# A nanobody against a Psychrosphaera redoxin

A protein surface made mostly of loops poses a mixed chemical problem: its aromatic rings need nonpolar cover, while its exposed backbone and polar side chains need partners to replace the water that a binder displaces. The site on this target, a redoxin domain-containing protein from Psychrosphaera, was of that kind. All structures and binding outcomes described here were predicted by computation, and none was measured.

Target sequence: MLKNIAGQALAFFLLFQLISWIREIPLLDTDSQVPAFQLSTINGDSINVDALEGKPTILFFWAPWCSVCKVSMPNLQSFYEDNHDKVNVVSIALSYGSKDEVEQIIADKALTFTTALGNDTTAKDFRIQGFPTYYVLDGEGKVHAKSMGYSSELGMAVRTLTL

Starting nanobody (VHH) sequence: QVQLQESGGGLVQPGGSLRLSCAASGSFTSFHDLGWYRQAPGKQRELVAAIYVDGSTKYADSVKGRFTISRDNAKNTVYLQMNSLKPEDTAVYYCTAINELEGARYWGQGTQVTVSS

Folding the sequences together gives this model.
Amino acid sequence: MLKNIAGQALAFFLLFQLISWIREIPLLDTDSQVPAFQLSTINGDSINVDALEGKPTILFFWAPWCSVCKVSMPNLQSFYEDNHDKVNVVSIALSYGSKDEVEQIIADKALTFTTALGNDTTAKDFRIQGFPTYYVLDGEGKVHAKSMGYSSELGMAVRTLTL
Amino acid sequence: QVQLQESGGGLVQPGGSLRLSCAASGSFTSFHDLGWYRQAPGKQRELVAAIYVDGSTKYADSVKGRFTISRDNAKNTVYLQMNSLKPEDTAVYYCTAINELEGARYWGQGTQVTVSS
């Protein structure tokens, strides 16, 4: 009984890993340099790729209508609270109807990491295929890891472990 | 691909009414959020009204009591009934839909509503 449960769990894990790998193929290539960007934050500041150099970064892409994003963002917040000295955390909002919708989500979930307002060019340049999507960048702005779908704090920790 | 086509815009006097329609290619039953946004010259796009799959609705405070959103799944159409129109309602009105399976948002090209005497 326990061997069958463990075997089933391993089979589901391996299947999930394969599906995740297939979904990640259209994303930016590992070890490639991320595209240049310059975006306004919800606070009115500007952020660009140069501001992120020197530290690893999570770039987290989300949409206000995305339910999986909204359950993943508390995990991103927890990761940020534990790791902000070592890892930049930047969320990039896409596919929003208005800036107010983005601000409402940030306020409702008490999110304190940087949030930038992206656009269709941002989505295209980063090859965003669905939400949520995040890239882990090394200190030189190269893609170290990527993920699409529900985002756990453990998954973020594992993807940043060797940086 | 989903295409959204708005109609029903035009010029109307203050206090008048208009009914906007938005017809979609494909079935609305696969969309989670349907809605109307508007953008006046020099202003940011703002929510006007949304209708969700469970039938619940959301309205901007500036239009509550005057505008009504509805959907007709048989006609593959979402409507915005606009009553007691004011010059401040002058804008381009955009239909939007979110396809929950594709994880994508679609926009119509917009229809002009002008409220002027």

Residues are numbered sequentially along each chain, without an antibody numbering scheme. In the starting model, the binder's CDR3 placed Ile98 against target Trp65 and hydrogen-bonded through Arg105 to the backbone of target Ser95. From the binder's framework, Tyr37 and Trp107 rested on target Gly97, and Arg45 bonded to that glycine's backbone. Tyr37 also packed against target Glu101 and hydrogen-bonded to it.

Each round edited the template, meaning the best design up to that point, and was compared with it. Edited positions always belong to the binder.

## CDR3, CDR1 and the surface around target Trp65

Round 1 put tryptophan in place of Ala104, and predicted affinity was essentially unchanged. The alanine had only grazed target Trp65, whereas the indole lay against target Ala123, Ile128 and Phe131. Binder His32 also gained contact with target Trp65, and binder Gly103 and Arg105 added contacts with target Ser95. The larger interface brought no evident benefit, and the template kept alanine.

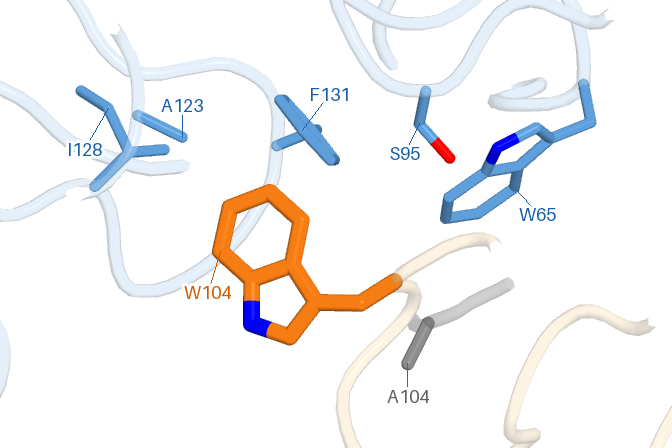
Tryptophan in place of Ala104 near target Trp65, Ala123, Ile128 and Phe131, with the old side chain gray, the new one orange and target residues blue. Throughout, dashed lines are the polar contacts of just the one model drawn; a bond that most other predictions lack is treated as absent in the text.

With alanine in place of Ile98, the round 2 design was predicted to bind much more weakly. Isoleucine had packed against target Trp65, and the variant could not be placed reliably on the target. A methyl group probably covered too little of the indole, so isoleucine stayed.

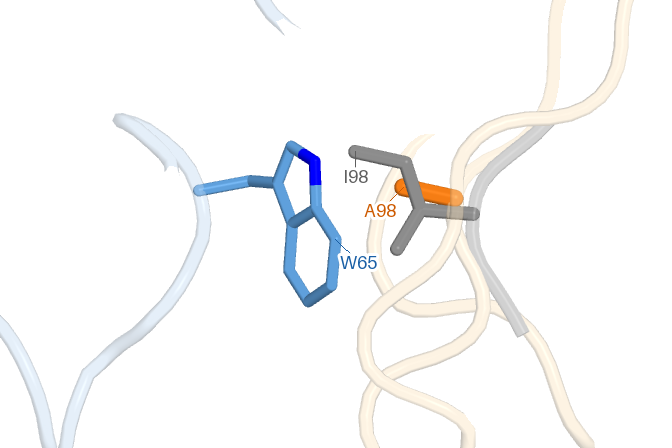
Alanine in place of Ile98 beside target Trp65, with the variant laid onto the earlier pose.

Round 3 introduced aspartate in place of His32 in CDR1, and predicted affinity increased greatly. Neither residue held a steady contact with the target, but binder Glu100 gained a hydrogen bond to target Ser67. The effect may have been indirect, through the positioning of CDR3. This design became the template.

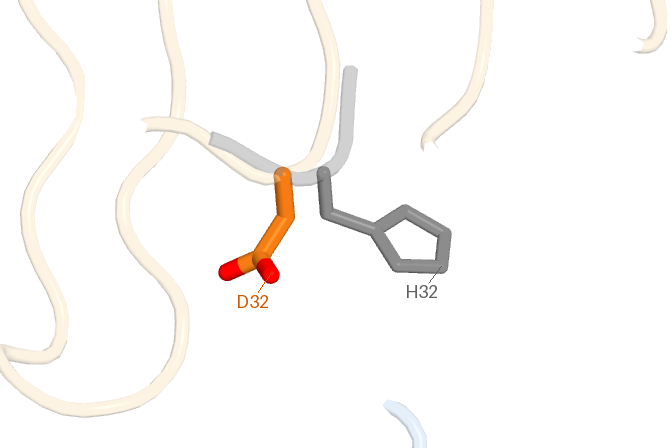
Aspartate in place of His32, with no target residue close enough to be drawn.

Round 4 combined phenylalanine in place of Glu100 with serine in place of Glu102, and predicted affinity decreased sharply. Glu100 had lain against target Trp65 and hydrogen-bonded to both the backbone and side chain of target Ser67, while Glu102 had merely brushed target Gln129. The variant had no dependable pose. A phenyl ring cannot replace those hydrogen bonds, a plausible cause, although the edits were not separated. Both were dropped.

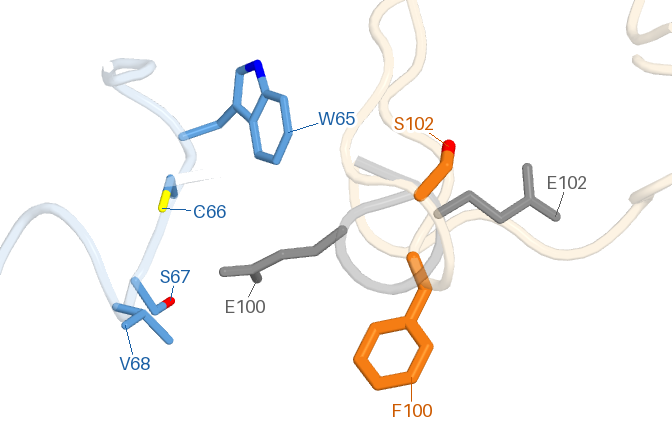
Phenylalanine in place of Glu100 and serine in place of Glu102, laid onto the earlier pose near target Trp65, Cys66, Ser67 and Val68.

Serine in place of Asn99 and serine in place of Gly103 gave a round 5 design that was predicted to bind more tightly. Position 99 had no steady target contact before or after. Ser103 kept the glycine's light touch on target Trp65 and Phe131 and extended it to Gln129 and Gly130, while binder Tyr37 lost its packing against target Glu101. Replacing a flexible glycine may have steadied the loop, but neither edit could be credited alone. Both entered the template.

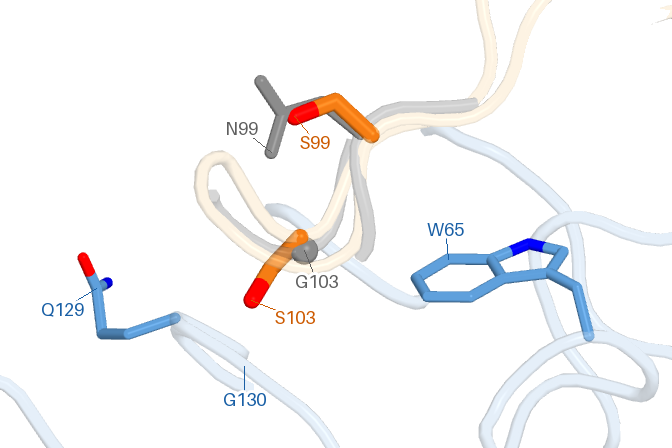
Serine in place of both Asn99 and Gly103, with target Trp65, Gln129 and Gly130.

In round 6, methionine in place of Phe31 left predicted affinity about the same. Neither hydrophobic side chain engaged the target consistently, and the edit was not kept.

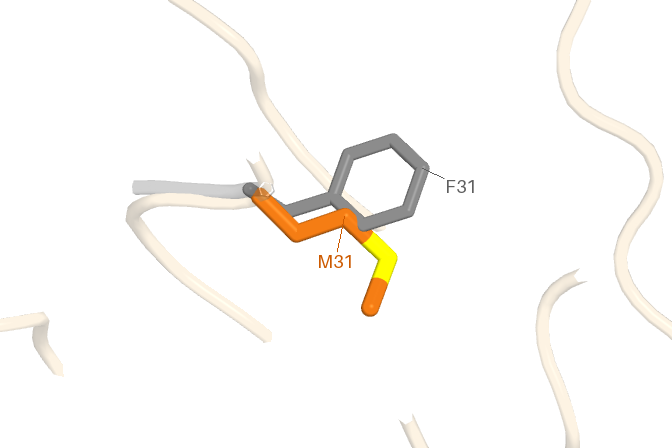
Methionine in place of Phe31, with no target residue near enough to show.

## CDR3, CDR1 and the target segment from Ser95 to Glu101

Round 7 paired leucine in place of Ile98 with lysine in place of Arg105, and the design was predicted to bind much more weakly. Leucine still packed on target Trp65. In the template, Arg105 both bonded to the target Ser95 backbone and formed a salt bridge with target Glu101; lysine did neither and lay against Trp65 instead. Binder Tyr37 regained packing on target Glu101, and binder Arg45 gained a bond to the target Tyr96 backbone. Lysine's single amino group may have been unable to serve two partners as a guanidinium can, though leucine's different branching could also have mattered. The template stood.

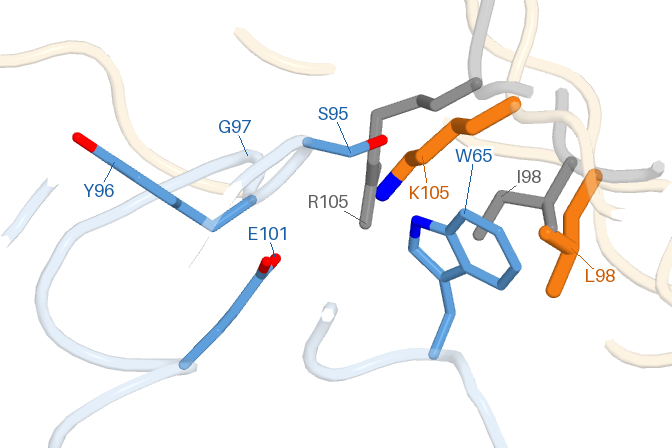
Leucine in place of Ile98 and lysine in place of Arg105, with target Trp65, Ser95, Tyr96, Gly97 and Glu101.

Round 8 brought glutamate in place of Asp33 and tyrosine in place of Arg105; predicted affinity decreased steeply. Asp33 had only skimmed target Trp65, while Arg105 had linked target Ser95 and Glu101. No trustworthy pose emerged. Neutral tyrosine cannot form a salt bridge, but this pair alone could not assign the loss, and it was discarded.

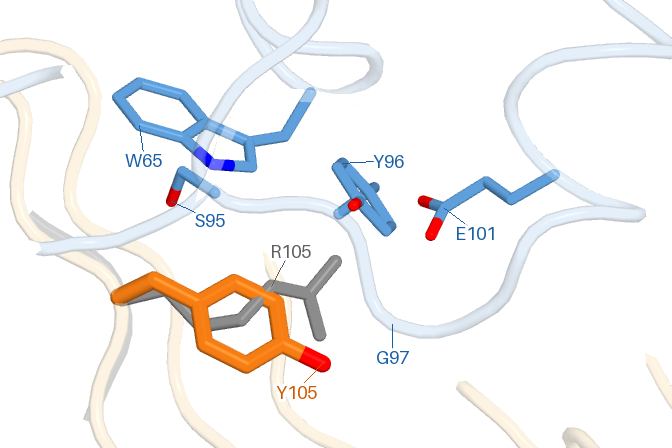
Tyrosine in place of Arg105, laid onto the earlier pose near target Trp65, Ser95 and Glu101.

Round 9 tested glutamate in place of Asp33 by itself, and this design was predicted to bind more tightly. The longer acid had no steady target contact, and binder Tyr37 recovered its packing against target Glu101. These changes did not clearly explain the gain, but the result implicated Tyr105 in the previous round's loss. Glu33 joined the template.

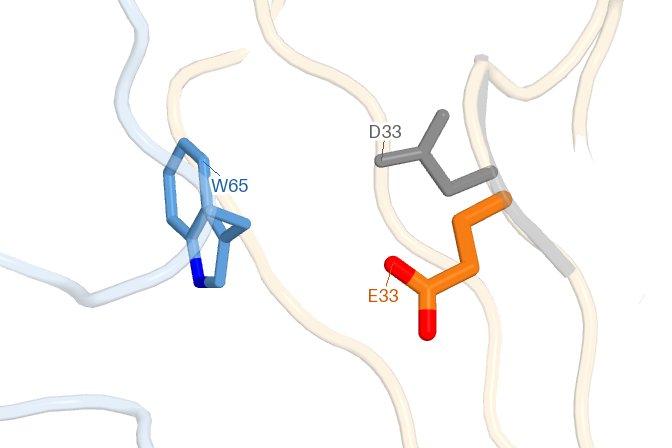
Glutamate in place of Asp33, shown with target Trp65.

Predicted affinity decreased greatly in round 10, which had phenylalanine in place of Ala104 and leucine in place of Arg105. The pose shifted, and Phe104 found no steady contact where alanine had grazed target Trp65. Leu105 packed on that tryptophan, giving up the arginine's bonds to target Ser95 and Glu101. Nonpolar contact apparently could not replace those polar links, although the phenylalanine may have contributed. Neither edit was retained.

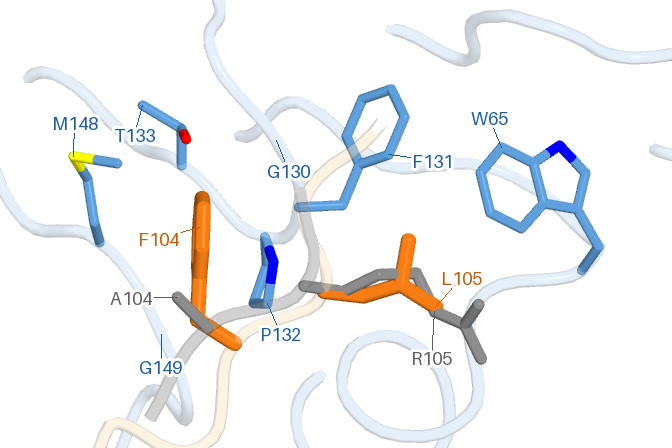
Phenylalanine in place of Ala104 and leucine in place of Arg105 near target Trp65, Gly130 and Phe131, with the old binder laid onto the new pose.

Round 11 used methionine in place of Ile98 and valine in place of Ser103, and predicted affinity again decreased by a wide margin. Methionine maintained contact with target Trp65, and valine pressed against target Ile128, Gln129 and Phe131, more contact than the serine's light touch. Binder Arg105 gained packing on target Tyr96 and Gly97 and a bond to the Tyr96 backbone, but lost its salt bridge. Binder Glu100 lost its hydrogen bond to target Ser67. One or both edits may have displaced CDR3 from its polar partners, and the template was unchanged.

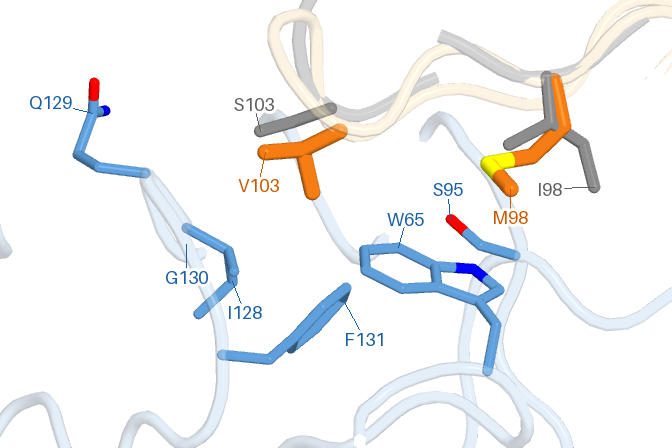
Methionine in place of Ile98 and valine in place of Ser103 near target Trp65, Ile128, Gln129 and Phe131, with the old binder laid onto the new pose.

## The three CDR loops and the target's loop surface

In round 12, methionine in place of Phe31 together with arginine in place of Val53 made little difference to predicted affinity. Neither position had a steady target contact before or after, so the new charge in CDR2 had no evident partner. The pair was set aside.

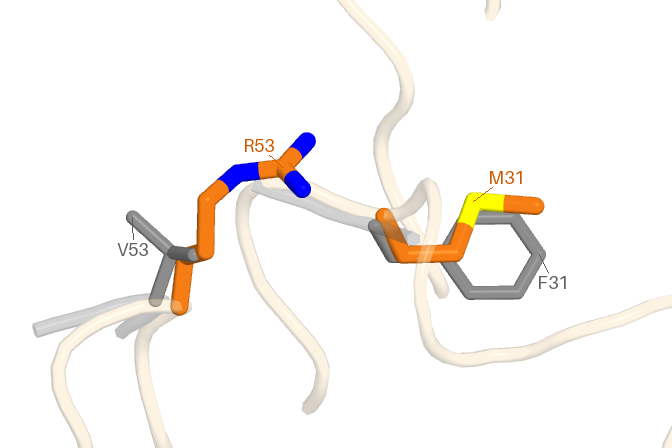
Methionine in place of Phe31 and arginine in place of Val53, with no target residue within drawing range.

Serine in place of Arg105, the sole edit of round 13, produced a design predicted to bind far more weakly. Its position on the target was unresolved. Serine is short and uncharged, and presumably could not span target Ser95 and Glu101. This isolated the importance of the arginine, which was kept.

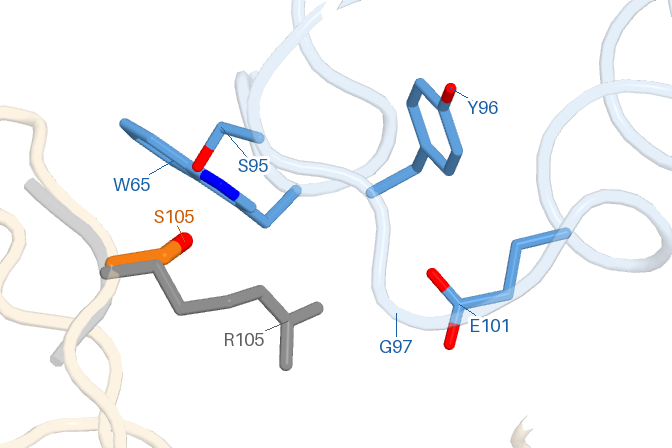
Serine in place of Arg105, laid onto the earlier pose near target Ser95, Tyr96, Gly97 and Glu101.

Round 14 placed aspartate in place of Ser30, with no appreciable change in predicted affinity. Neither residue made lasting contact with the target, and serine remained. Added negative charge in CDR1 was therefore not a general route to improvement.

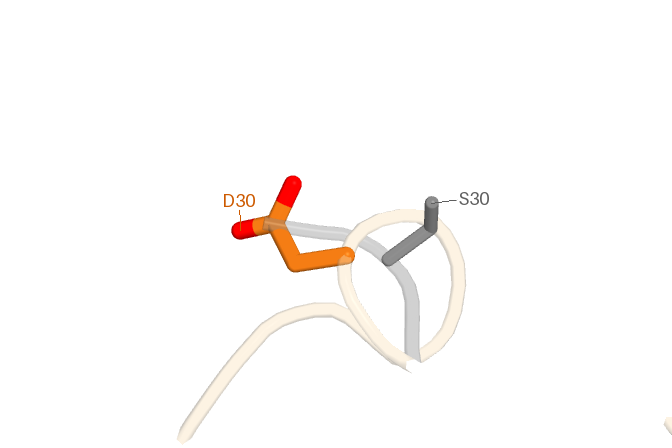
Aspartate in place of Ser30, with no target residue close enough to appear.

With isoleucine in place of Phe28, round 15 was predicted to bind about as tightly as the template. Neither the ring nor the branched chain touched the target steadily, and the edit was not adopted.

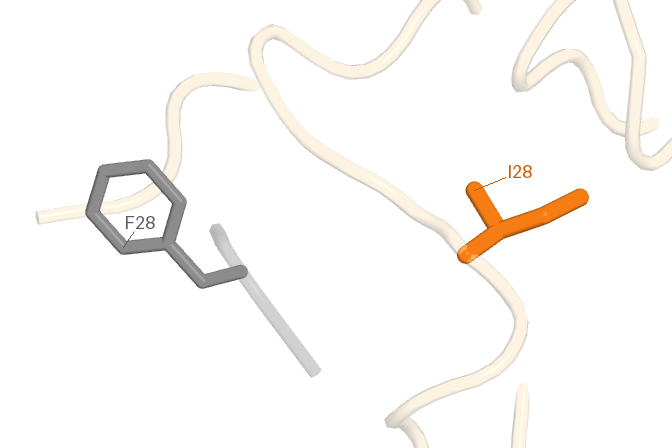
Isoleucine in place of Phe28, with the old binder laid onto the new pose and no target residue near enough to draw.

Predicted affinity held level in round 16, with serine in place of Thr29. The edit removed a methyl group from a residue without steady target contact, and the template kept threonine.

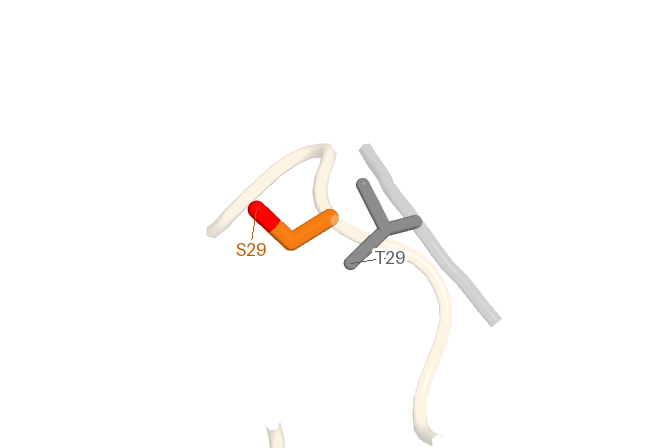
Serine in place of Thr29, with no target residue in drawing range.

Round 17 repeated methionine in place of Phe31, now on the template containing Glu33, and predicted affinity was again about the same. The position still lacked a steady partner on the target, so phenylalanine stayed.

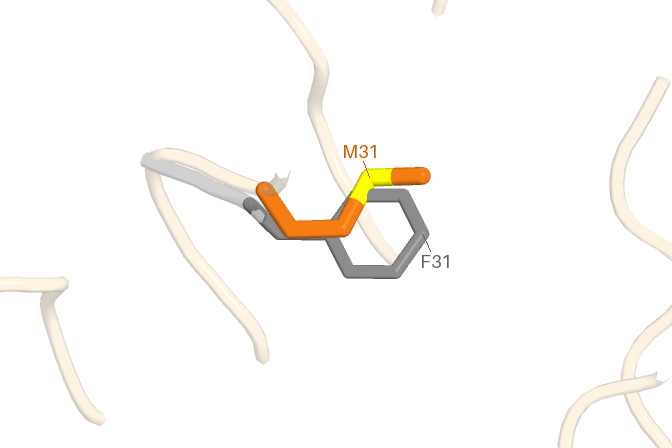
Methionine in place of Phe31, with no target residue close enough to be shown.

Round 18 substituted asparagine in place of Ile98, and the design was predicted to bind much more weakly. Asparagine still lay against target Trp65. Binder Glu100 gained packing on target Ser67 and binder Arg105 on Trp65, while binder Tyr37 lost its packing on target Glu101. A polar amide probably covered the indole less favorably than isoleucine's branched hydrocarbon, and the edit was rejected.

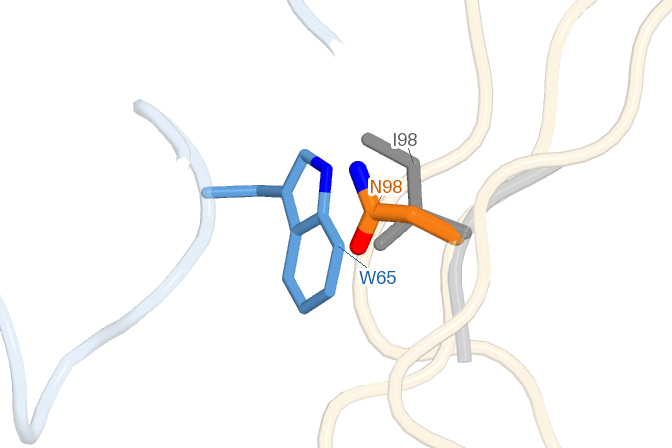
Asparagine in place of Ile98 beside target Trp65.

## The interface as a whole

The best design overall was the template from round 9, carrying Asp32, Glu33, Ser99 and Ser103. It had a confidently modelled interface and was predicted to bind much more tightly than the starting nanobody.

Final sequence: QVQLQESGGGLVQPGGSLRLSCAASGSFTSFDELGWYRQAPGKQRELVAAIYVDGSTKYADSVKGRFTISRDNAKNTVYLQMNSLKPEDTAVYYCTAISELESARYWGQGTQVTVSS

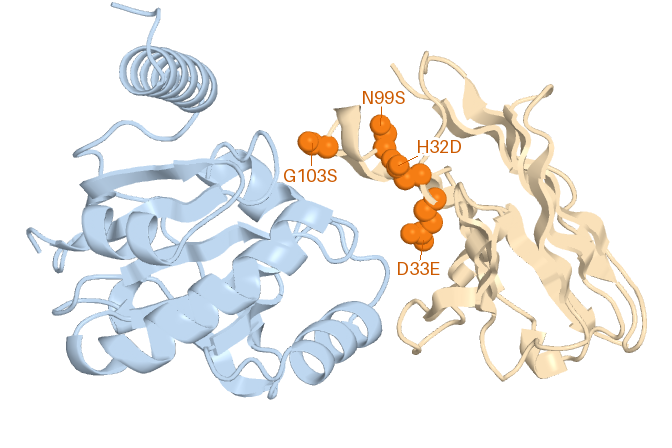
The final complex, with the target pale blue, the binder pale orange and side chains that differ from the start as orange spheres.

The predictions favored a binder with three CDR3 anchors. Position 98 called for a branched hydrophobic side chain against target Trp65, specifically isoleucine: alanine and asparagine each greatly decreased predicted affinity, as did pairs containing leucine or methionine. Position 105 called for arginine to join the target Ser95 backbone and Glu101. Position 100 appeared to suit glutamate, which packed on target Trp65 and hydrogen-bonded to Ser67, though it was only changed within a pair.

The binder's framework supplied the rest, with Tyr37 and Trp107 against target Gly97, Tyr37 also packing on and bonding to target Glu101, and Arg45 bonding to the backbone of target Tyr96 and Gly97. These residues were never edited, so their importance was inferred from contacts alone.

Around that core, the predictions favored aspartate at binder position 32, glutamate at 33, and serines at 99 and 103 as a pair, none of which made close, steady contact with the target. The edits tried at positions 28 to 31 and 53 offered nothing, nor did extra bulk at 104. The changes to avoid were shrinking position 98 or making it polar, replacing Arg105, and adding nonpolar contact at the expense of the polar links to target Ser67, Ser95 and Glu101.